# Fitting a nanobody to an acyl carrier protein

How do you cover an oily patch that has a negative charge at its edge? Hydrophobic side chains favor burial, while a carboxylate is costly to pull out of water. A nanobody meets both on this acyl carrier protein from Fulvivirga. All structures and binding effects here are computed, and none is a laboratory measurement.

The target sequence: MEVENTRQIIQVLKRLIASEQNLALENIQDHNSFFDLGLDSISAVYLMELAENELNIKLTPLDFWDYPTIAQFAEYIFNQNFKR

The starting nanobody: QVQLVETGGGLVQAGGSLRLSCAASGRISSIDAMAWFRQAPGTEREFVALIDSDGNTAYADSVKGRFVISRDNDKNMAYLQMNSLKSEDTAIYYCGAKVEHRDPVTGKLVPAAYWGQGTQVTVSS

In silico complex, binder last:
Amino acid sequence: MEVENTRQIIQVLKRLIASEQNLALENIQDHNSFFDLGLDSISAVYLMELAENELNIKLTPLDFWDYPTIAQFAEYIFNQNFKR
Amino acid sequence: QVQLVETGGGLVQAGGSLRLSCAASGRISSIDAMAWFRQAPGTEREFVALIDSDGNTAYADSVKGRFVISRDNDKNMAYLQMNSLKSEDTAIYYCGAKVEHRDPVTGKLVPAAYWGQGTQVTVSS
């Protein structure tokens, strides 16, 4: 997947969360915390593996502890892997 | 505010074992999860193991079958039993915790992450 901005990563994360947590996509907001959406730390590790595979990147597991909202985490991913 | 202190690091020969301990103290309502990371010189931080409050665990592939994470919820302690150590396991090992804090005004639980200063593990061949 070619990634040009943080918005594209946000949409990937929202889709994965919607699928894994059985949530309606329209109920997932950029400012939501992963943990408010029902992920625990084990399921969040699994979600990060799914995101690694889709974005073709390597994440440090548990970075979501430091960047716990979808928007914060997406910006972190973009800055570390795609921003020039 | 929360403090994490790692102990149990040291020098060990390849094939040997060490047990690391992590004590969490301070203003804690609950600990959702505790984890271990490691970092060797010239490398990025690497996830090692995590245990949640229910005892469910996750491990990095590089340590599966050799390392065992456990915790004592009553004492806010986590442990990492490291067996069959290899020279590649040489690193500073950091403990981390995801802690819930009760907001005294709203009564809501607010999560925060804390990390320790690390303990050196050196595996000689």
């Amino acid at each position: 997947m070619e990634v040009e901005n943080t918005r594209q990563i946000i949409q990937v994360l929202k889709r994965l969360i919607a699928s894994e947590q059985n949530l309606a996509l329209e109920n997932i907001q950029d400012h939501n915390s992963f943990f408010d959406l029902g992920l625990d730390s084990i399921s969040a590790v699994y979600l990060m593996e799914l995101a690694e595979n889709e974005l073709n990147i390597k994440l440090t597991p548990l970075d979501f502890w430091d960047y716990p909202t979808i928007a914060q985490f997406a910006e972190y991913i973009f800055n570390q892997n795609f921003k020039r | 505010q929360v403090q994490l202190v790692e102990t149990g690091g040291g020098l060990v020969q390849a094939g040997g074992s060490l047990r690391l301990s992590c004590a969490a103290s301070g203003r804690i309502s609950s600990i959702d999860a505790m984890a271990w990371f490691r970092q060797a010189p010239g490398t990025e931080r690497e996830f090692v193991a995590l245990i949640d409050s229910d005892g469910n665990t996750a491990y990095a592939d590089s340590v599966k079958g050799r390392f065992v994470i456990s915790r004592d919820n009553d004492k806010n302690m986590a442990y990492l039993q490291m067996n069959s150590l290899k020279s590649e396991d040489t690193a500073i090992y950091y403990c981390g915790a995801k802690v819930e804090h009760r907001d005294p005004v709203t009564g809501k639980l607010v999560p925060a992450a804390y990390w320790g200063q690390g303990t050196q593990v050196t595996v000689s061949s």

Numbering runs sequentially along each chain, with no antibody scheme. The target's helices present Phe35, Ser41, Ile42, Pro61, Leu62 and Trp65, and its loops add Asp40 and Thr60. Each variant is built on and compared with the reference, the best design so far.

## L50Q

The binder's Leu50, in CDR2, rests against the target's Ser41, Ile42, Leu62 and Trp65. What does glutamine here do to complex formation?

Complex formation is predicted to be disfavored, and no reliable pose emerges. A polar amide is probably a poor fit among such oily neighbors.

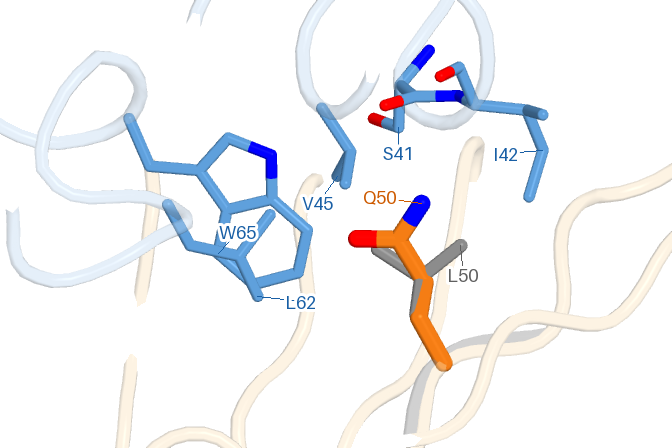
L50Q laid onto the reference pose, with the old side chain gray, the new one orange and target residues, including Ile42, Leu62 and Trp65, blue. The close-ups each come from a single predicted structure, whose polar contacts are dashed; the text follows the consensus of the predictions, so the two can differ.

## K98F

In CDR3, the binder's Lys98 lies against the target's Phe35 and Trp65. Can K98F be regarded as beneficial for engaging the target?

No, it is predicted to be detrimental, leaving the pose uncertain. Despite the aromatic neighbors, this position may need lysine's flexibility or charge.

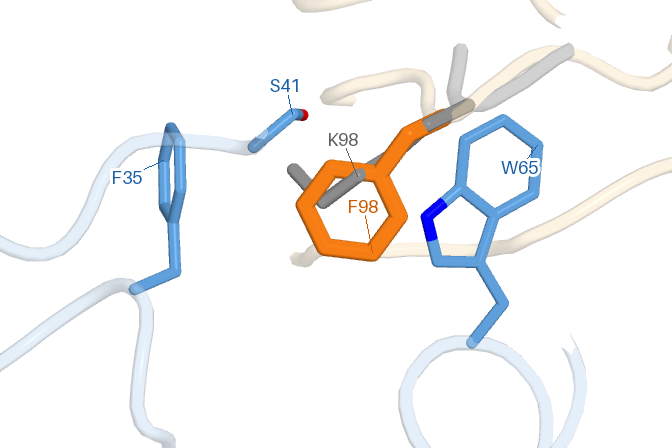
K98F beside the target's Phe35, Ser41 and Trp65.

## A33P + D52E

The binder's Ala33, in CDR1, touches the target's Trp65, while its Asp52, in CDR2, sits near the target's like-charged Asp40. After both substitutions, how well does it bind?

Probably far less well, with no dependable pose. Proline may strain the backbone and glutamate keeps the negative charge, but their effects cannot be separated.

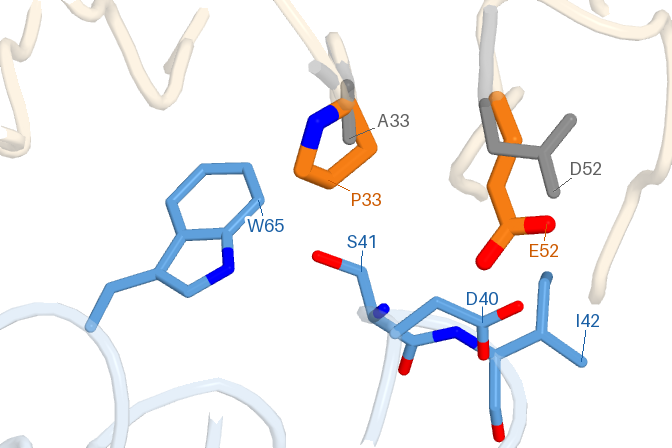
A33P + D52E laid onto the reference pose, near the target's Asp40, Ser41 and Trp65.

## D52S + T57D

This variant removes the binder's Asp52 charge from beside the target's Asp40 and adds one at CDR2's Thr57, which grazes the target's Ile42. What happens to complex formation?

It is predicted to be essentially unaffected, so the reference stays. The pose is different, though: Ser52 meets the target's Tyr46 and Asp57 brushes its Glu49. That says little about either substitution in the original pose.

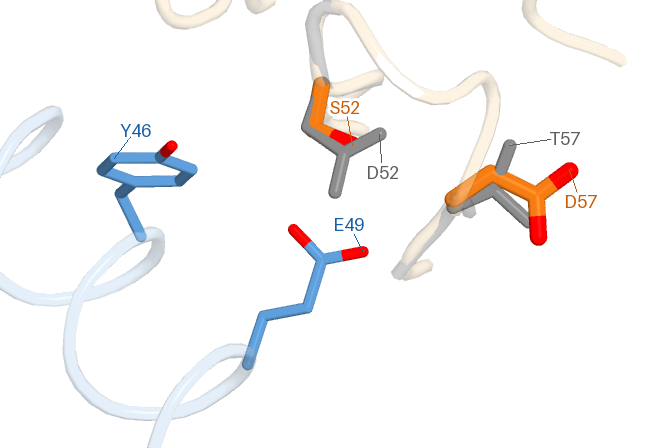
D52S + T57D near the target's Tyr46 and Glu49, with the old binder laid onto the new pose.

## A33D

The binder's Ala33 offers just a methyl group to the target's Trp65. Is aspartate beneficial here?

Yes, the prediction is favorable, and A33D becomes the reference. Asp33 keeps the Trp65 contact and hydrogen bonds to the target's Ser41, which plausibly anchors the edge of the patch. The binder's Phe37 and Arg45 also gain contact with the target's Pro61, while its Lys98 leaves the target's Phe35.

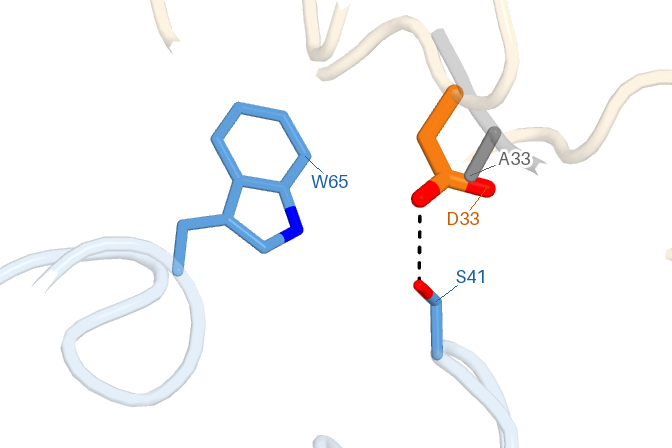
A33D with the target's Ser41 and Trp65.

## K98N

The binder's Lys98 now leans only on the target's Trp65. With a short, neutral asparagine instead, how well does it bind?

Probably less well. Asn98 still touches Trp65, but the binder's Phe37 and Arg45 lose the target's Pro61, with Phe37 gaining its Leu62. Lysine's reach or charge may help seat the binder.

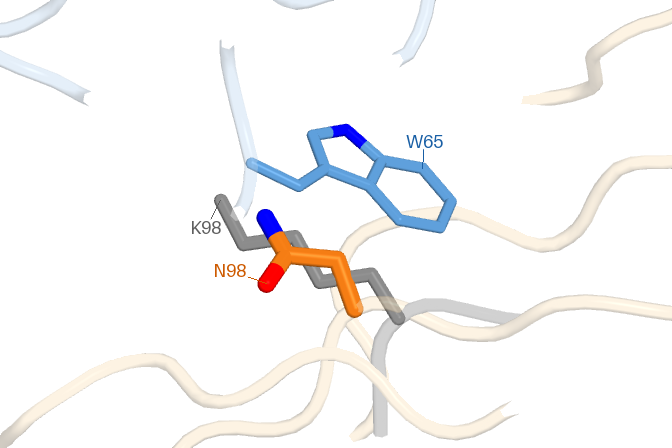
K98N next to the target's Trp65.

## D33L

The binder's Asp33 hydrogen bonds to the target's Ser41 and touches its Trp65. How does leucine affect complex formation?

It is predicted to be strongly disfavored, with no settled pose. Leucine cannot make that hydrogen bond and is much bulkier than the original alanine, which may explain the loss.

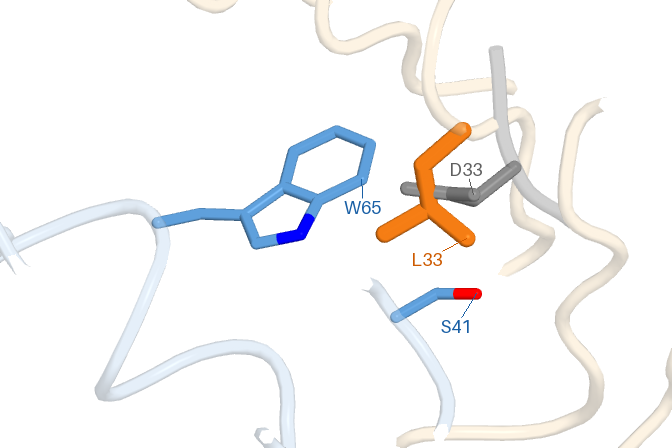
D33L beside the target's Ser41 and Trp65.

## P111V

The binder's Pro111, in CDR3, makes no lasting contact with the target. Does P111V help engagement?

No, it is predicted to be highly detrimental, and the pose becomes uncertain. Contacts do not explain this, though proline may help shape the loop.

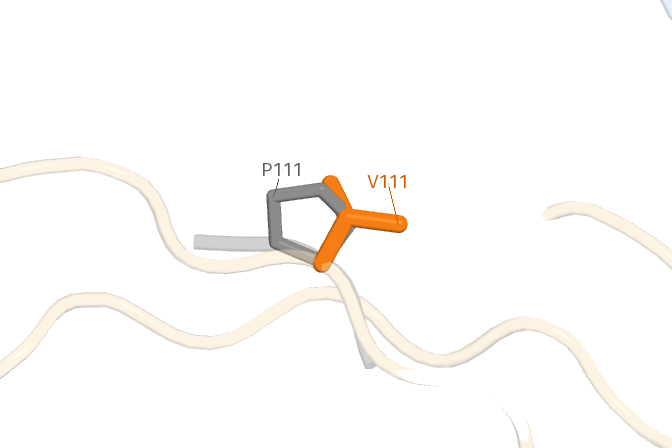
P111V laid onto the reference pose, with no target residue close enough to draw.

## L50Q with Asp33 in place

In this reference, the binder's Leu50 still touches the target's Ser41, Ile42, Leu62 and Trp65. After L50Q, how well does it bind?

Probably much less well, again without a reliable pose. Asp33 apparently cannot make up for a polar group in the middle of the patch.

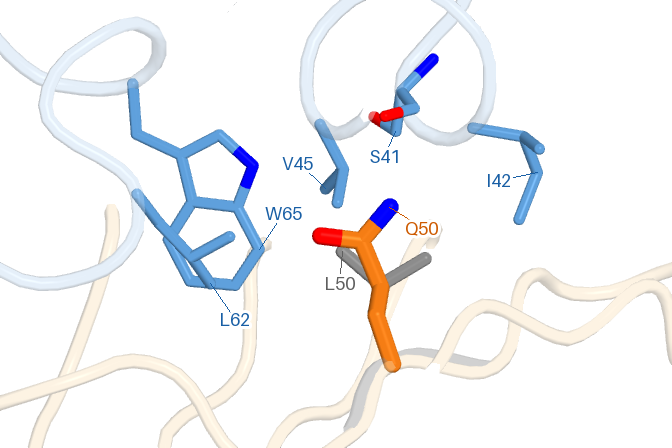
L50Q laid onto the reference pose, among the target's Ile42, Val45, Leu62 and Trp65.

## S53E + K98R

The binder's Ser53, in CDR2, has no stable target contact, and its Lys98 rests on the target's Trp65. What does this pair do to complex formation?

Little change is predicted, and the reference stays. Glu53 finds no steady partner, while Arg98 touches the target's Phe35 and Trp65. The binder's Phe37 and Phe47 lose the target's Pro61 and Val45, respectively. Arginine seems tolerable, perhaps because it is also long and positive.

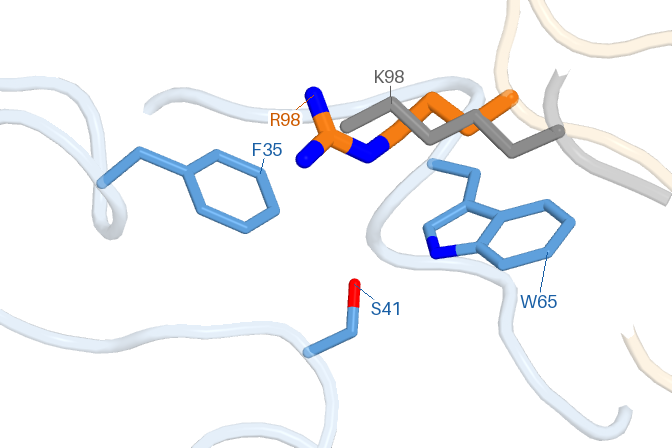
K98R with the target's Phe35, Ser41 and Trp65.

## L50I + G96N

The binder's Leu50 spans the target's Ser41, Ile42, Leu62 and Trp65, and Gly96 in CDR3 just brushes that tryptophan. Are these substitutions beneficial?

No, they are predicted to be very harmful, and no trustworthy pose results. Isoleucine branches closer to the backbone than leucine, and asparagine adds bulk near Trp65. Either could spoil the fit.

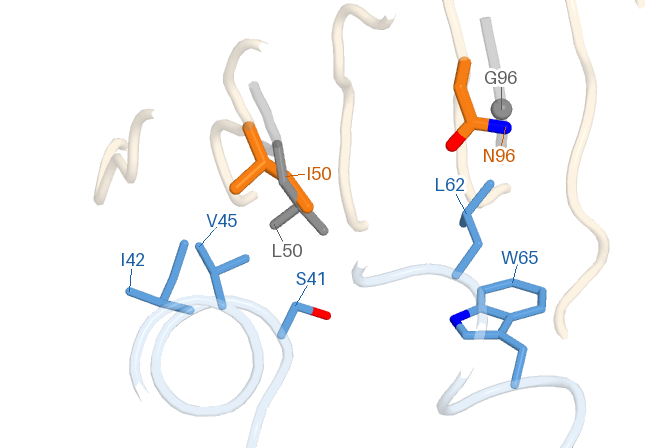
L50I + G96N near the target's Ile42, Leu62 and Trp65.

## D52N + P111V

In this reference, the binder's Asp52 only grazes the target's Ile42, and its Pro111 has no steady contact. After both substitutions, how well does it bind?

Probably far better, and both are carried forward. The pose shifts: Asn52 hydrogen bonds to the target's Asp40 and rests on its Ile42, while Val111 meets its Phe35. The binder's Asp33 gains a hydrogen bond to the target's Ser41 backbone, despite moving close to Asp40. Some framework contacts with the target's Pro61 and Val45 disappear.

P111V alone fares badly on the same reference, so D52N makes the difference between those two variants. Replacing an acid with a hydrogen bond donor may let the binder approach Asp40 and bring valine within reach of Phe35. D52N is never tried alone, so valine's share is unknown.

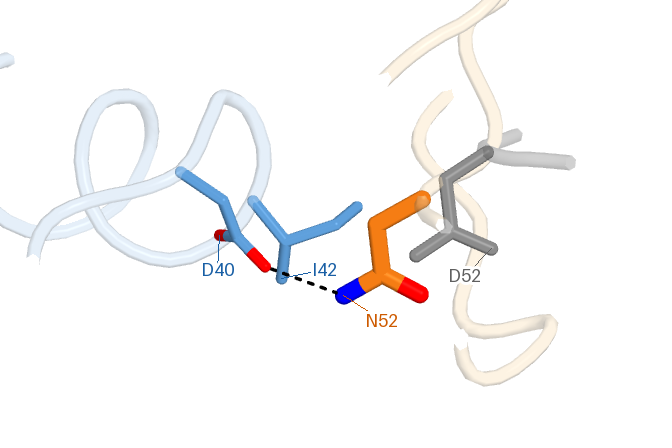
D52N with the target's Asp40 and Ile42.

## K98N with Asn52 and Val111 in place

In the shifted pose, the binder's Lys98 still lies on the target's Trp65. What does K98N do to complex formation now?

It is predicted to be strongly disfavored. Asn98 touches the target's Phe35 and Trp65 and hydrogen bonds to its Ser41, but the binder's Asp33 and Phe37 lose Trp65, and its Arg45 loses the target's Leu62. The local gains apparently cost too much elsewhere.

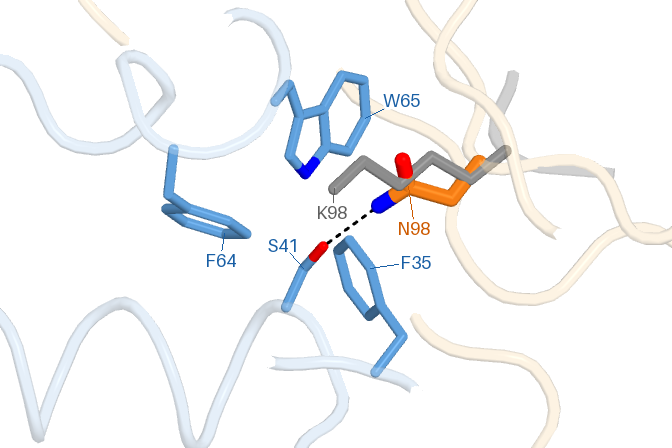
K98N among the target's Phe35, Ser41, Phe64 and Trp65.

## A113R

The binder's Ala113, in CDR3, sits against the target's Trp65. Can arginine here be considered beneficial?

No, a large loss is predicted. Arg113 keeps that contact and hydrogen bonds to the Trp65 backbone, but the binder's Asp33 loses its packing and backbone hydrogen bond with the target's Ser41. The binder's Asp61 also nears the target's like-charged Glu49. The long side chain may tip the binder off its polar anchor.

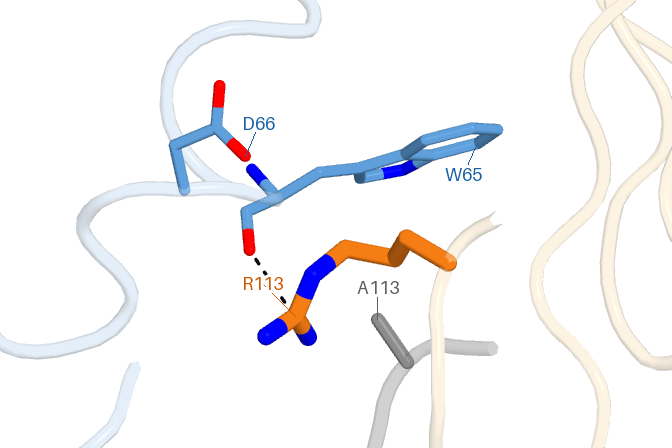
A113R beside the target's Trp65 and Asp66.

## A35G

The binder's Ala35, in CDR1, also touches the target's Trp65. With its methyl group removed, how well does the nanobody bind?

Probably better, and A35G joins the reference. Gly35 hardly touches Trp65. The binder's Leu50 gains contact with that ring while leaving the target's Ile42, and its Asp33 loses the ring. The extra room may let the tryptophan settle more comfortably.

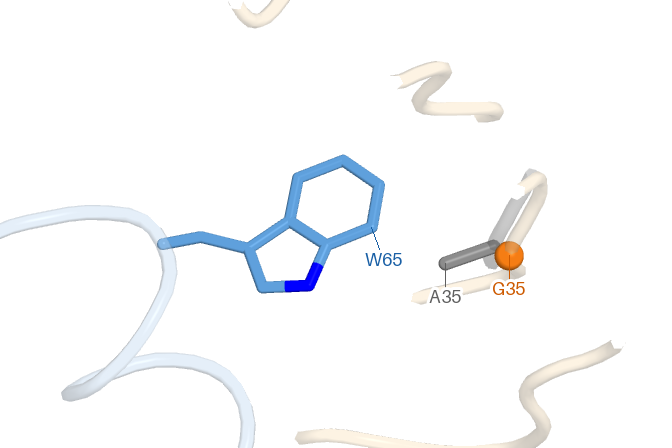
A35G next to the target's Trp65.

## D33N

The binder's Asp33 hydrogen bonds to the target's Ser41, including its backbone, while pressing against the like-charged Asp40. How does a neutral asparagine affect complex formation?

It is predicted to be heavily disfavored, with no reliable pose. Asparagine is similar in size but a weaker hydrogen bond acceptor. The carboxylate's hold on Ser41 probably outweighs any repulsion.

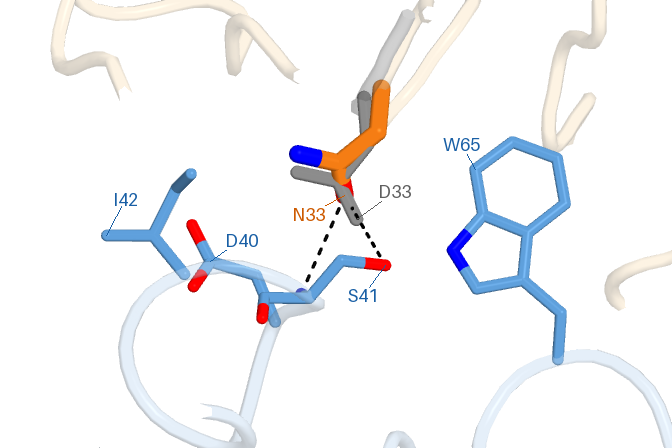
D33N near the target's Asp40, Ser41, Ile42 and Trp65.

## K98N with Gly35 in place

The binder's Lys98 now lies against the target's Phe64 and Trp65. Is K98N beneficial in this setting?

No, it is predicted to be detrimental. Asn98 touches the target's Phe35 and Trp65 and hydrogen bonds to its Ser41, but no longer reaches its Phe64. The binder's Glu100 and Leu109 lose Phe35, and its Ala113 loses Trp65, suggesting that lysine helps position CDR3.

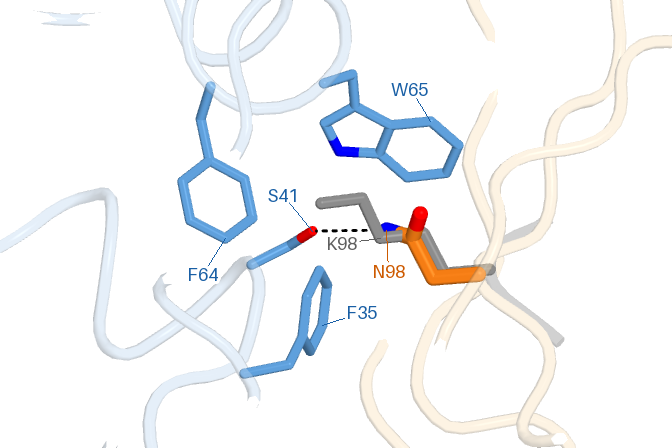
K98N with the target's Phe35, Ser41, Phe64 and Trp65.

## The resulting design

The best design carries A33D + A35G + D52N + P111V. It is predicted to bind far better than the starting nanobody, with a confidently modelled interface.

Its sequence: QVQLVETGGGLVQAGGSLRLSCAASGRISSIDDMGWFRQAPGTEREFVALINSDGNTAYADSVKGRFVISRDNDKNMAYLQMNSLKSEDTAIYYCGAKVEHRDPVTGKLVVAAYWGQGTQVTVSS

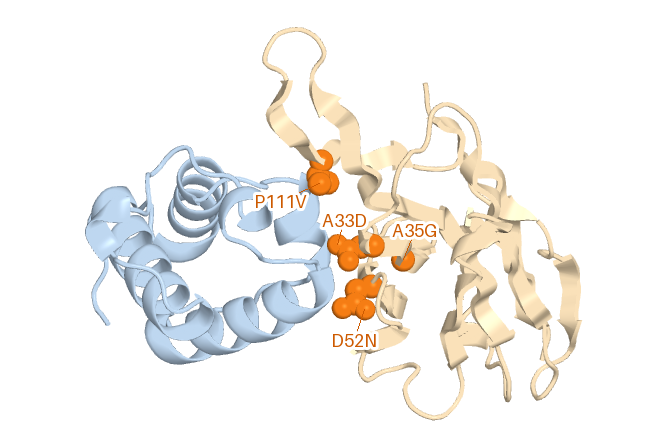
The final complex, with the target pale blue, the binder pale orange and side chains that differ from the start as orange spheres.

## What this target wants

The predictions favor a hydrophobic cradle around the target's Trp65, formed by the binder's Phe37, Leu50, Ala113, Trp115 and the long chain of Lys98, with glycine at binder position 35 leaving room. The framework's Phe37, Arg45, Phe47 and Trp115 cover the target's Pro61 and Leu62, while CDR3's Glu100, Leu109 and Val111 gather on its Phe35.

At the polar edge, they favor a carboxylate at binder position 33 to hold the target's Ser41, and a neutral amide at 52 to meet its Asp40. Valine at 111 is favored only alongside that amide. Position 98 appears to need a long, positive side chain.

The binder substitutions they argue against are leucine or asparagine at 33, glutamine at 50, phenylalanine or asparagine at 98, and arginine at 113. A new hydrogen bond is not enough to recommend a substitution, since several variants gain one and lose predicted binding as other contacts slip.